The binder, a nanobody, covers a patchwork of loops and strands on a pirin family protein from Pseudomonadota. This surface runs from loops near the target's N-terminus to a stretch near its C-terminus, and mixes prolines and aromatic rings with charged side chains.

Target: MIHIHTSSSVPEGHHVRVNRLMPVPGLRNFDPFVLWDHFDISSGGFPAHPHRGFEAITYMFAGGMQHKDNLGNEGTVHAGGAQRFTAGRDIEHSEMPDQHAEGIQLWINLPQRQKLIAPSYQQVEKADIIETSENGIRTSHIVGKQGAIQLQTDVEYLDIHMQTGSSLQREIPSGMRGFIYVLQGELSLSQHRLSINQAALIELETSLVIKAHCEVHLMWCFGQPLHQPIFQHGPFVD

Starting nanobody: QVQLQESGGGLVQAGGSLRLSCAASGSIKSFDSMGWYRQAPGKQREFVAISVKKDTYIAGSVKGRFTISRDNAKNTVYLQMNSLEPEDTAVYYCNVEGDFETYWGQGTQVTVSA

Folding the sequences together gives this model.
């Protein structure tokens, strides 16, 4: 099953606006995923605040994002890099642009048995992220079999660039559901046509065939559903 | 639309107390998350206290001195600040989170003199 959804511009953090796929009216979450924001900011940011009950990945397209937390971690992730925090029991952190920051914030629910695990942090740079290339398609592996970022849950998270006229045929890992999100260009997927700020939400499919009508930049985000209630209350996912 | 109005700030001597209030008005009848942040001159805004459903969470730097409470009938969150120190001097901001949006108040100044 395939459903098309368009992201919305919403306020977030302190003086920030993002293009949000979820949570919004009509798409509160998509198990195991709880939040997807495309940010492009030059001021403001996300002041120190508590989180619990999920994992988050910041993946950078441009600029830098400064992370500080109450575990003593501090660093800046730059274009092509990613950072992950696991909020389990809790974590307090801030995220501020290093003059400019463009990227994706993704939240993944933790299963109930893991909601009290100790918090942790991981940062990888572009050089740590495996990039594969075939048939006019470049794929950076953020999470998954070749992924650099480690999660508590099964996720396949890819950054995909397609040349004009290229075709991607990719199997969805068994039992996974998720989405593709278009950041640039226009593509066809089954009976659907997608362009910038649109996602195809996908479940009960074993593979996808994606055809690029121009140069395309998309994110591929699939995960094993947890089949557990999702109770999101501001910065907490219980 | 949601409008937030903070009150209760002002000048107080070290060791004194203040009670901040933030009343939420507009079309939304309830919020799961209401809380307080502060920003001292030249510093980043930081978490002070938050009430999420029945749970409260208070920053370590003010634990034991500050308490947070809510009156859900009035859509109002309170911050009781005791044993104030000059380091507590900041603009205090109310924050509430709806299902899909976050809202900030305009802030109220708290100044603690030695």
């Amino acid at each position: 099953m395939i459903h098309i959804h368009t992201s919305s511009s919403v306020p977030e953090g302190h003086h920030v606006r993002v293009n949000r796929l979820m949570p919004v009216p009509g798409l509160r979450n998509f198990d195991p995923f709880v939040l997807w924001d495309h940010f492009d900011i030059s001021s403001g940011g996300f002041p120190a605040h508590p989180h619990r009950g999920f994992e988050a990945i910041t993946y950078m397209f441009a600029g830098g994002m400064q992370h500080k937390d109450n575990l003593g971690n501090e660093g800046t992730v730059h274009a092509g890099g990613a950072q992950r925090f696991t909020a389990g029991r809790d974590i307090e952190h801030s995220e501020m642009p290093d003059q400019h920051a463009e990227g994706i914030q993704l939240w993944i629910n933790l299963p109930q048995r893991q909601k009290l695990i100790a918090p942790s942090y991981q940062q990888v740079e572009k050089a740590d992220i495996i990039e594969t290339s075939e048939n006019g398609i470049r794929t950076s592996h953020i999470v998954g079999k070749q992924g650099a970022i480690q999660l508590q849950t099964d996720v396949e998270y890819l950054d995909i660039h397609m040349q004009t006229g290229s075709s991607l045929q990719r199997e969805i890992p068994s039992g996974m559901r998720g989405f593709i999100y278009v950041l640039q260009g226009e593509l066809s997927l089954s009976q659907h046509r997608l362009s910038i700020n649109q996602a195809a939400l996908i479940e009960l499919e074993t593979s996808l065939v994606i055809k690029a009508h121009c140069e395309v930049h998309l994110m591929w985000c699939f995960g094993q559903p947890l089949h557990q209630p999702i109770f999101q209350h501001g910065p907490f996912v219980d | 639309q949601v409008q937030l109005q903070e009150s209760g700030g002002g000048l107080v001597q070290a060791g004194g107390s203040l009670r901040l209030s933030c009343a939420a008005s507009g079309s939304i009848k309830s919020f799961d998350s209401m809380g307080w942040y502060r920003q001292a001159p030249g510093k980043q805004r930081e978490f002070v206290a938050i009430s999420v459903k029945k749970d409260t969470y208070i920053a370590g730097s003010v634990k034991g001195r500050f308490t947070i409470s809510r009156d859900n009938a009035k859509n109002t969150v309170y911050l009781q600040m005791n044993s104030l120190e000059p380091e507590d001097t900041a603009v205090y901001y109310c924050n509430v989170e709806g299902d899909f949006e976050t809202y900030w108040g305009q802030g109220t100044q708290v100044t603690v003199s030695a």

All structures and outcomes here are computed, not measured. Residues are numbered sequentially along each chain, not by an antibody scheme. Every substitution is in the binder, and each mutant is built on and compared with the reference, the best design so far.

## Mutant 1: Val52Ala + Glu97Tyr

Val52 in CDR2 rests against the target's His233 and Phe236, while Glu97 in CDR3 only grazes Gly234 and Pro235. What comes of shrinking one and making the other aromatic?

Prediction: The modelled interface improves, and this becomes the reference. Tyr97 lies against Gly234, and Ala52 and binder Ile50 touch Phe236, though binder Asp99 loses its salt bridge to target Arg28. A ring may suit the exposed glycine backbone, but neither substitution is tested alone.

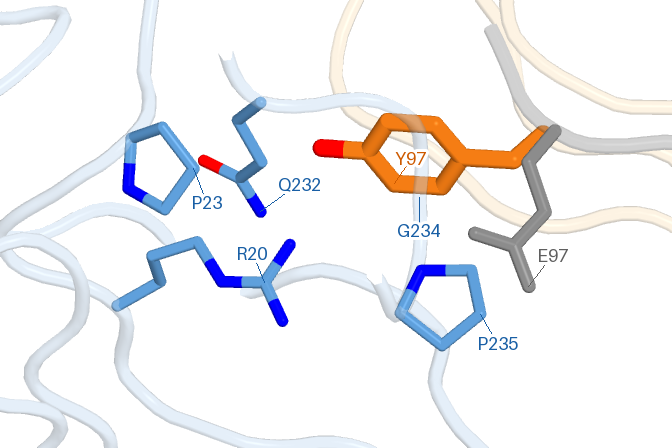
Glu97Tyr near target Gln232, Gly234 and Pro235, with the old side chain gray, the new one orange and target residues blue. Only one of the repeated predictions is pictured each time, with dashes for its possible hydrogen bonds; only those that persist from model to model count as bonds in the text.

## Mutant 2: Asp55Glu + Tyr97His

Asp55 in CDR2 forms a salt bridge with target Arg52, and Tyr97 covers Gly234. Can a longer acid and a smaller ring do the same jobs?

Prediction: The modelled interface deteriorates sharply, leaving no reliable pose. Both changes look conservative, and their effects cannot be separated.

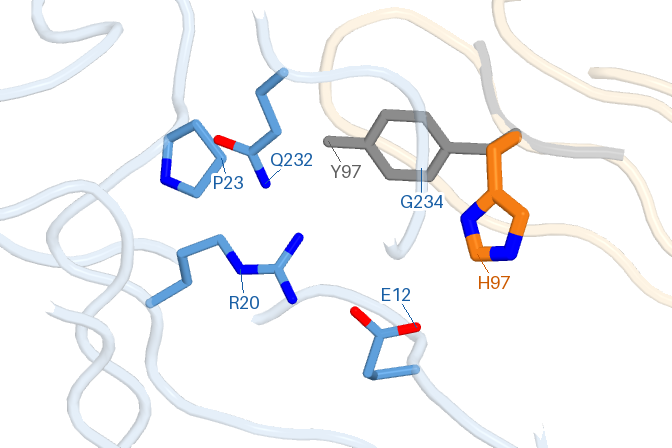
Tyr97His, with target Pro23, Gln232 and Gly234.

## Mutant 3: Ile50Met + Tyr57Arg + Thr102Arg

In CDR2, Ile50 contacts target Pro235 and Phe236, and Tyr57 also meets Phe236. Thr102 in CDR3 touches target Glu12. How do longer, more flexible side chains fare?

Prediction: Predicted binding is greatly reduced, and the nanobody cannot be placed with confidence. Disturbed packing around Phe236 is one possible cause.

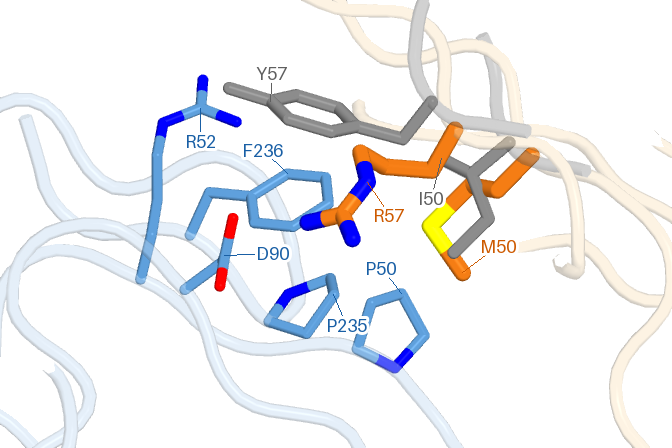
Tyr57Arg and Ile50Met, with target Pro50, Asp90, Pro235 and Phe236.

## Mutant 4: Lys54Glu + Thr102Arg

Lys54 in CDR2 leans on target Phe231, and Thr102 on Glu12. What happens when one reverses its charge and the other turns positive?

Prediction: The pair is predicted to be very harmful, with no dependable pose. Thr102Arg, shared with mutant 3, is a suspect despite the nearby acid, but it never appears alone.

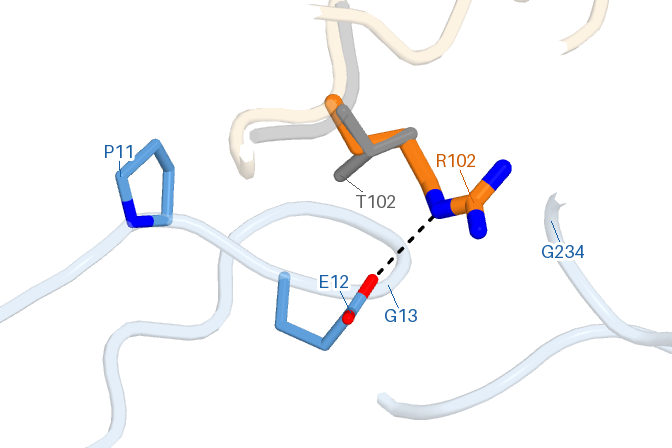
Thr102Arg, with target Pro11, Glu12 and Gly13.

## Mutant 5: Asp32Gly

Asp32 in CDR1 now only brushes target Gln232, His233 and Gly234. Does removing its side chain matter?

Prediction: Predicted binding is improved, and Gly32 is carried forward. It hardly touches His233, but binder Ser33 gains a hydrogen bond to that residue, perhaps because the loop can settle differently. Binder Lys53 loses its packing on His233, and Trp104 its hydrogen bond to the target's Gly13 backbone.

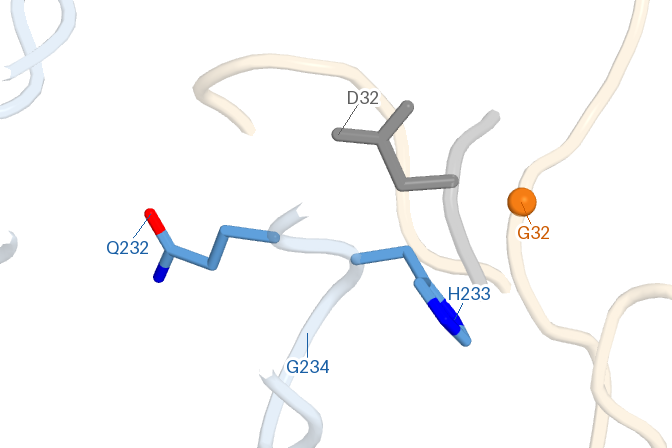
Asp32Gly, with target Gln232, His233 and Gly234.

## Mutant 6: Gly32Asp + Ser33Thr + Tyr97Gln

Gly32 skims target His233, Ser33 hydrogen-bonds to it, and Tyr97 rests on Gly234 and Pro235. What follows from changing all three?

Prediction: The trio is predicted to impair binding severely, and no credible pose emerges. Asp32 allowed a pose earlier, so suspicion falls more on the added methyl at 33 or the lost ring at 97.

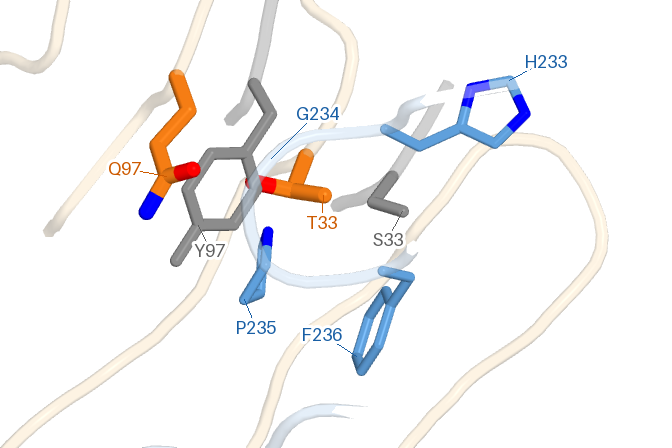
Ser33Thr and Tyr97Gln, with target His233 through Phe236.

## Mutant 7: Lys53Gly

Lys53 in CDR2 makes only glancing contact with target His233. What does glycine do here?

Prediction: The modelled interface deteriorates. Gly53 still grazes His233, but binder Ser33 loses its hydrogen bond there, and Tyr57 lets go of target Glu92. New hydrogen bonds from binder Phe100 and Trp104 to target Arg20 and Gly13 do not compensate. Glycine may loosen CDR2 and unsettle its neighbors.

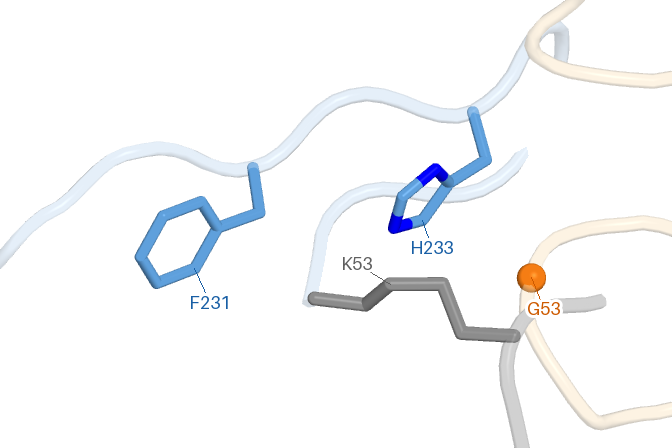
Lys53Gly, with target Phe231 and His233.

## Mutant 8: Asp55Trp

Asp55 still pairs with target Arg52. What is the effect of trading that salt bridge for a large ring?

Prediction: The substitution is predicted to improve binding and joins the reference. Trp55 packs against Arg52 and Phe236 and hydrogen-bonds to target Asp238, while binder Tyr97 also reaches Phe236. The indole's broad face and NH donor probably outweigh the losses, which include binder Phe47's backbone bond to Ala48, Ile50's contact with Pro235 and Ala52's with Phe236.

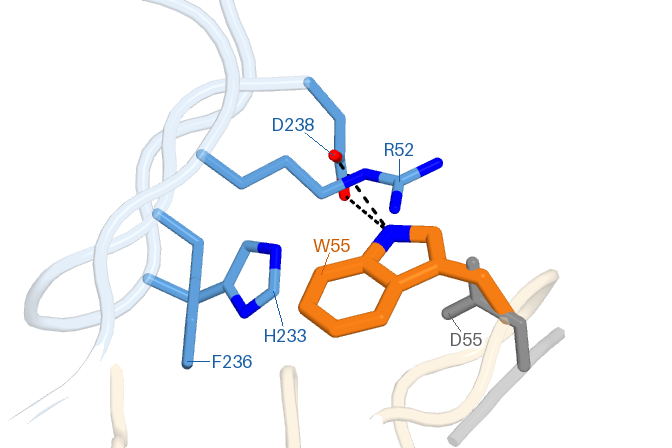
Asp55Trp, with target Arg52, His233, Phe236 and Asp238.

## Mutant 9: Glu101Gly

Glu101 in CDR3 has no lasting contact with the target. How does the interface respond to glycine?

Prediction: Predicted binding is much reduced. Gly101 only skims target Pro11, Glu12 and Arg20, while binder Ser33 loses its bond to His233 and Tyr97 slips off Phe236. The effect seems indirect, possibly through a floppier CDR3.

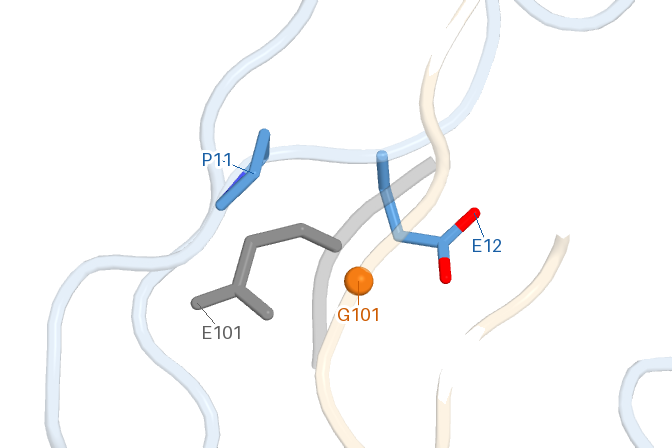
Glu101Gly near target Pro11 and Glu12, with the old binder laid onto the new pose.

## Mutant 10: Phe100Leu

Phe100 in CDR3 sits against target Pro23, Val24, Pro25 and Arg28. How does a smaller, aliphatic side chain compare?

Prediction: Leucine is predicted to be helpful and is kept. It touches the same residues, so this largely nonpolar patch appears not to need a ring. The contacts alone do not explain the gain.

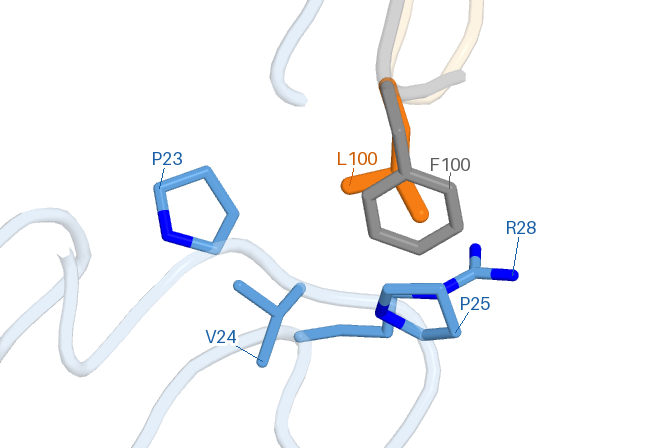
Phe100Leu, with target Pro23, Val24, Pro25 and Arg28.

## Mutant 11: Tyr97Ile

Tyr97 now spans target His233, Gly234, Pro235 and Phe236. What does an aliphatic side chain do in this setting?

Prediction: Predicted binding is reduced. Ile97 packs only against His233, probably because a short, branched side chain cannot cover the stretch as a flat ring does.

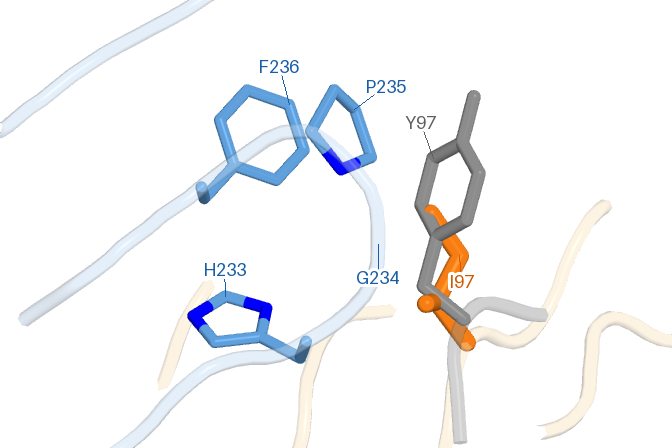
Tyr97Ile, with target His233 through Phe236.

## Mutant 12: Gly32Asn + Ala59Gly + Tyr97Phe

Gly32 lightly touches target His233, Ala59 in CDR2 grazes Glu92, and Tyr97 lies along His233 through Phe236. What results from altering two marginal contacts and removing the hydroxyl?

Prediction: The modelled interface improves, and all three substitutions enter the reference. Phe97 keeps the tyrosine's packing, suggesting the hydroxyl is dispensable. Asn32 and Gly59 remain marginal, and binder Tyr57 stops packing on Glu92. Nothing in these contacts identifies the source of the gain.

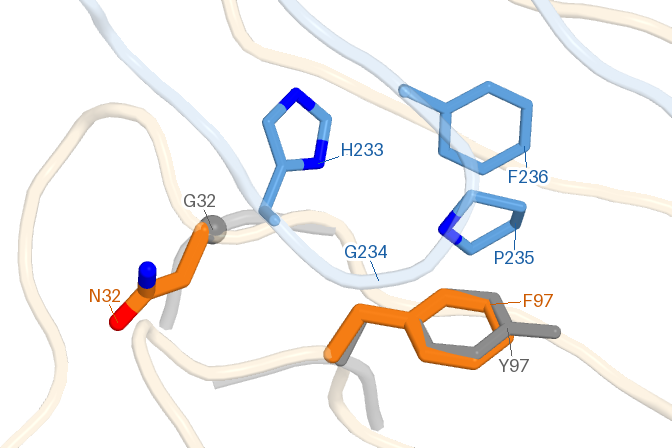
Tyr97Phe and Gly32Asn, with target His233 through Phe236.

## Mutant 13: Asn32Gln + Asp99Tyr + Leu100Pro

Asn32 brushes target His233, Asp99 in CDR3 again has its salt bridge to Arg28, and Leu100 covers Pro23, Val24, Pro25 and Arg28. How do glutamine, tyrosine and proline fit?

Prediction: The modelled interface deteriorates greatly. The pose shifts: Tyr99 takes over Pro23 through Pro25 without the salt bridge, Pro100 only grazes target Val10 and Arg20, and Gln32 skims Gly234. Binder Ser30 and Phe31 gain backbone hydrogen bonds, but Ser33 and Tyr57 lose their bonds to His233 and Glu92. Proline may distort CDR3, though its share is not isolated.

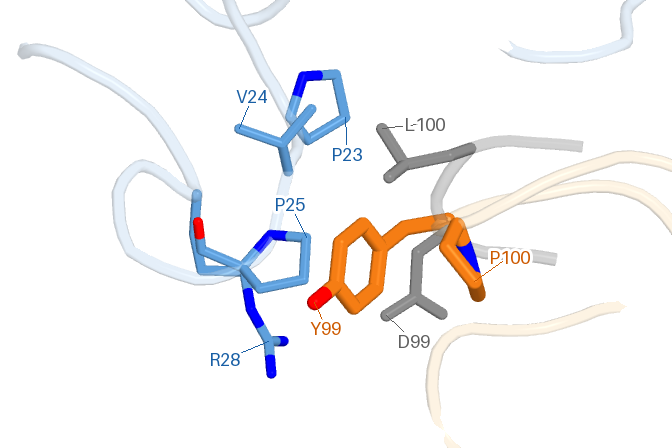
Asp99Tyr and Leu100Pro near target Pro23, Val24, Pro25 and Arg28, with the old binder laid onto the new pose.

## Mutant 14: Phe97Val

Phe97 rests along target His233 through Phe236. What does a compact hydrophobic side chain offer?

Prediction: Valine is predicted to be very harmful. Like isoleucine, it retains only His233, and new packing by binder Asn32 on His233 and Tyr57 on Glu92 cannot make up for that. Hydrophobicity without reach seems insufficient here.

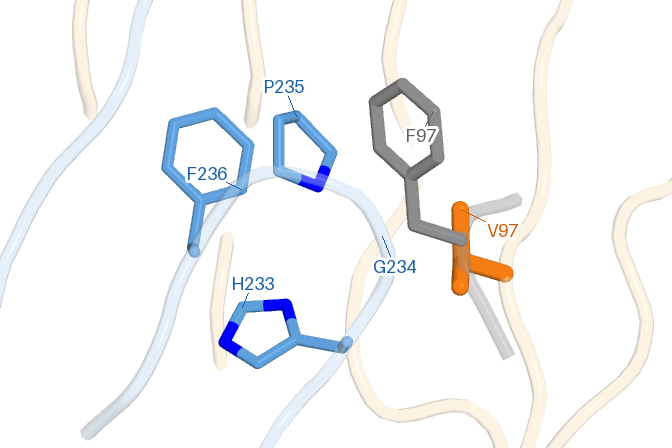
Phe97Val, with target His233 through Phe236.

## What the predictions favor

Mutant 12 is the best design overall, with a confidently modelled interface and predicted binding far better than at the start. It carries Asp32Asn + Val52Ala + Asp55Trp + Ala59Gly + Glu97Phe + Phe100Leu.

Final nanobody: QVQLQESGGGLVQAGGSLRLSCAASGSIKSFNSMGWYRQAPGKQREFVAISAKKWTYIGGSVKGRFTISRDNAKNTVYLQMNSLEPEDTAVYYCNVFGDLETYWGQGTQVTVSA

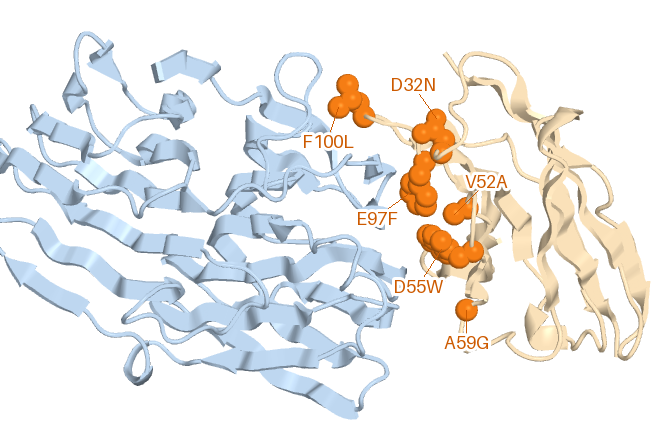
The final complex, with the target pale blue, the binder pale orange and side chains that differ from the start as orange spheres.

The predictions favor a binder that surrounds the target's stretch from Phe231 to Asp238. That means phenylalanine or tyrosine at 97 along His233 through Phe236, and tryptophan at 55 to meet Arg52, Phe236 and Asp238. Binder Phe31 and Ile50 add packing, and Ser33 hydrogen-bonds to His233.

Elsewhere, leucine is preferred to phenylalanine at 100, against the target's Pro23 through Pro25, with binder Asp99 pairing with Arg28. Binder Tyr57 packs on Pro50 and Asp90 and hydrogen-bonds to Glu92, while framework Gln44 and Phe47 rest on the target's Pro47 and Pro50.

The models argue against short, branched side chains at 97 and against glycine at 53 or 101, even though those two positions have little direct contact. Arginine at 102 and proline at 100 also warrant caution, but they fare badly only in combinations, so their individual effects remain uncertain.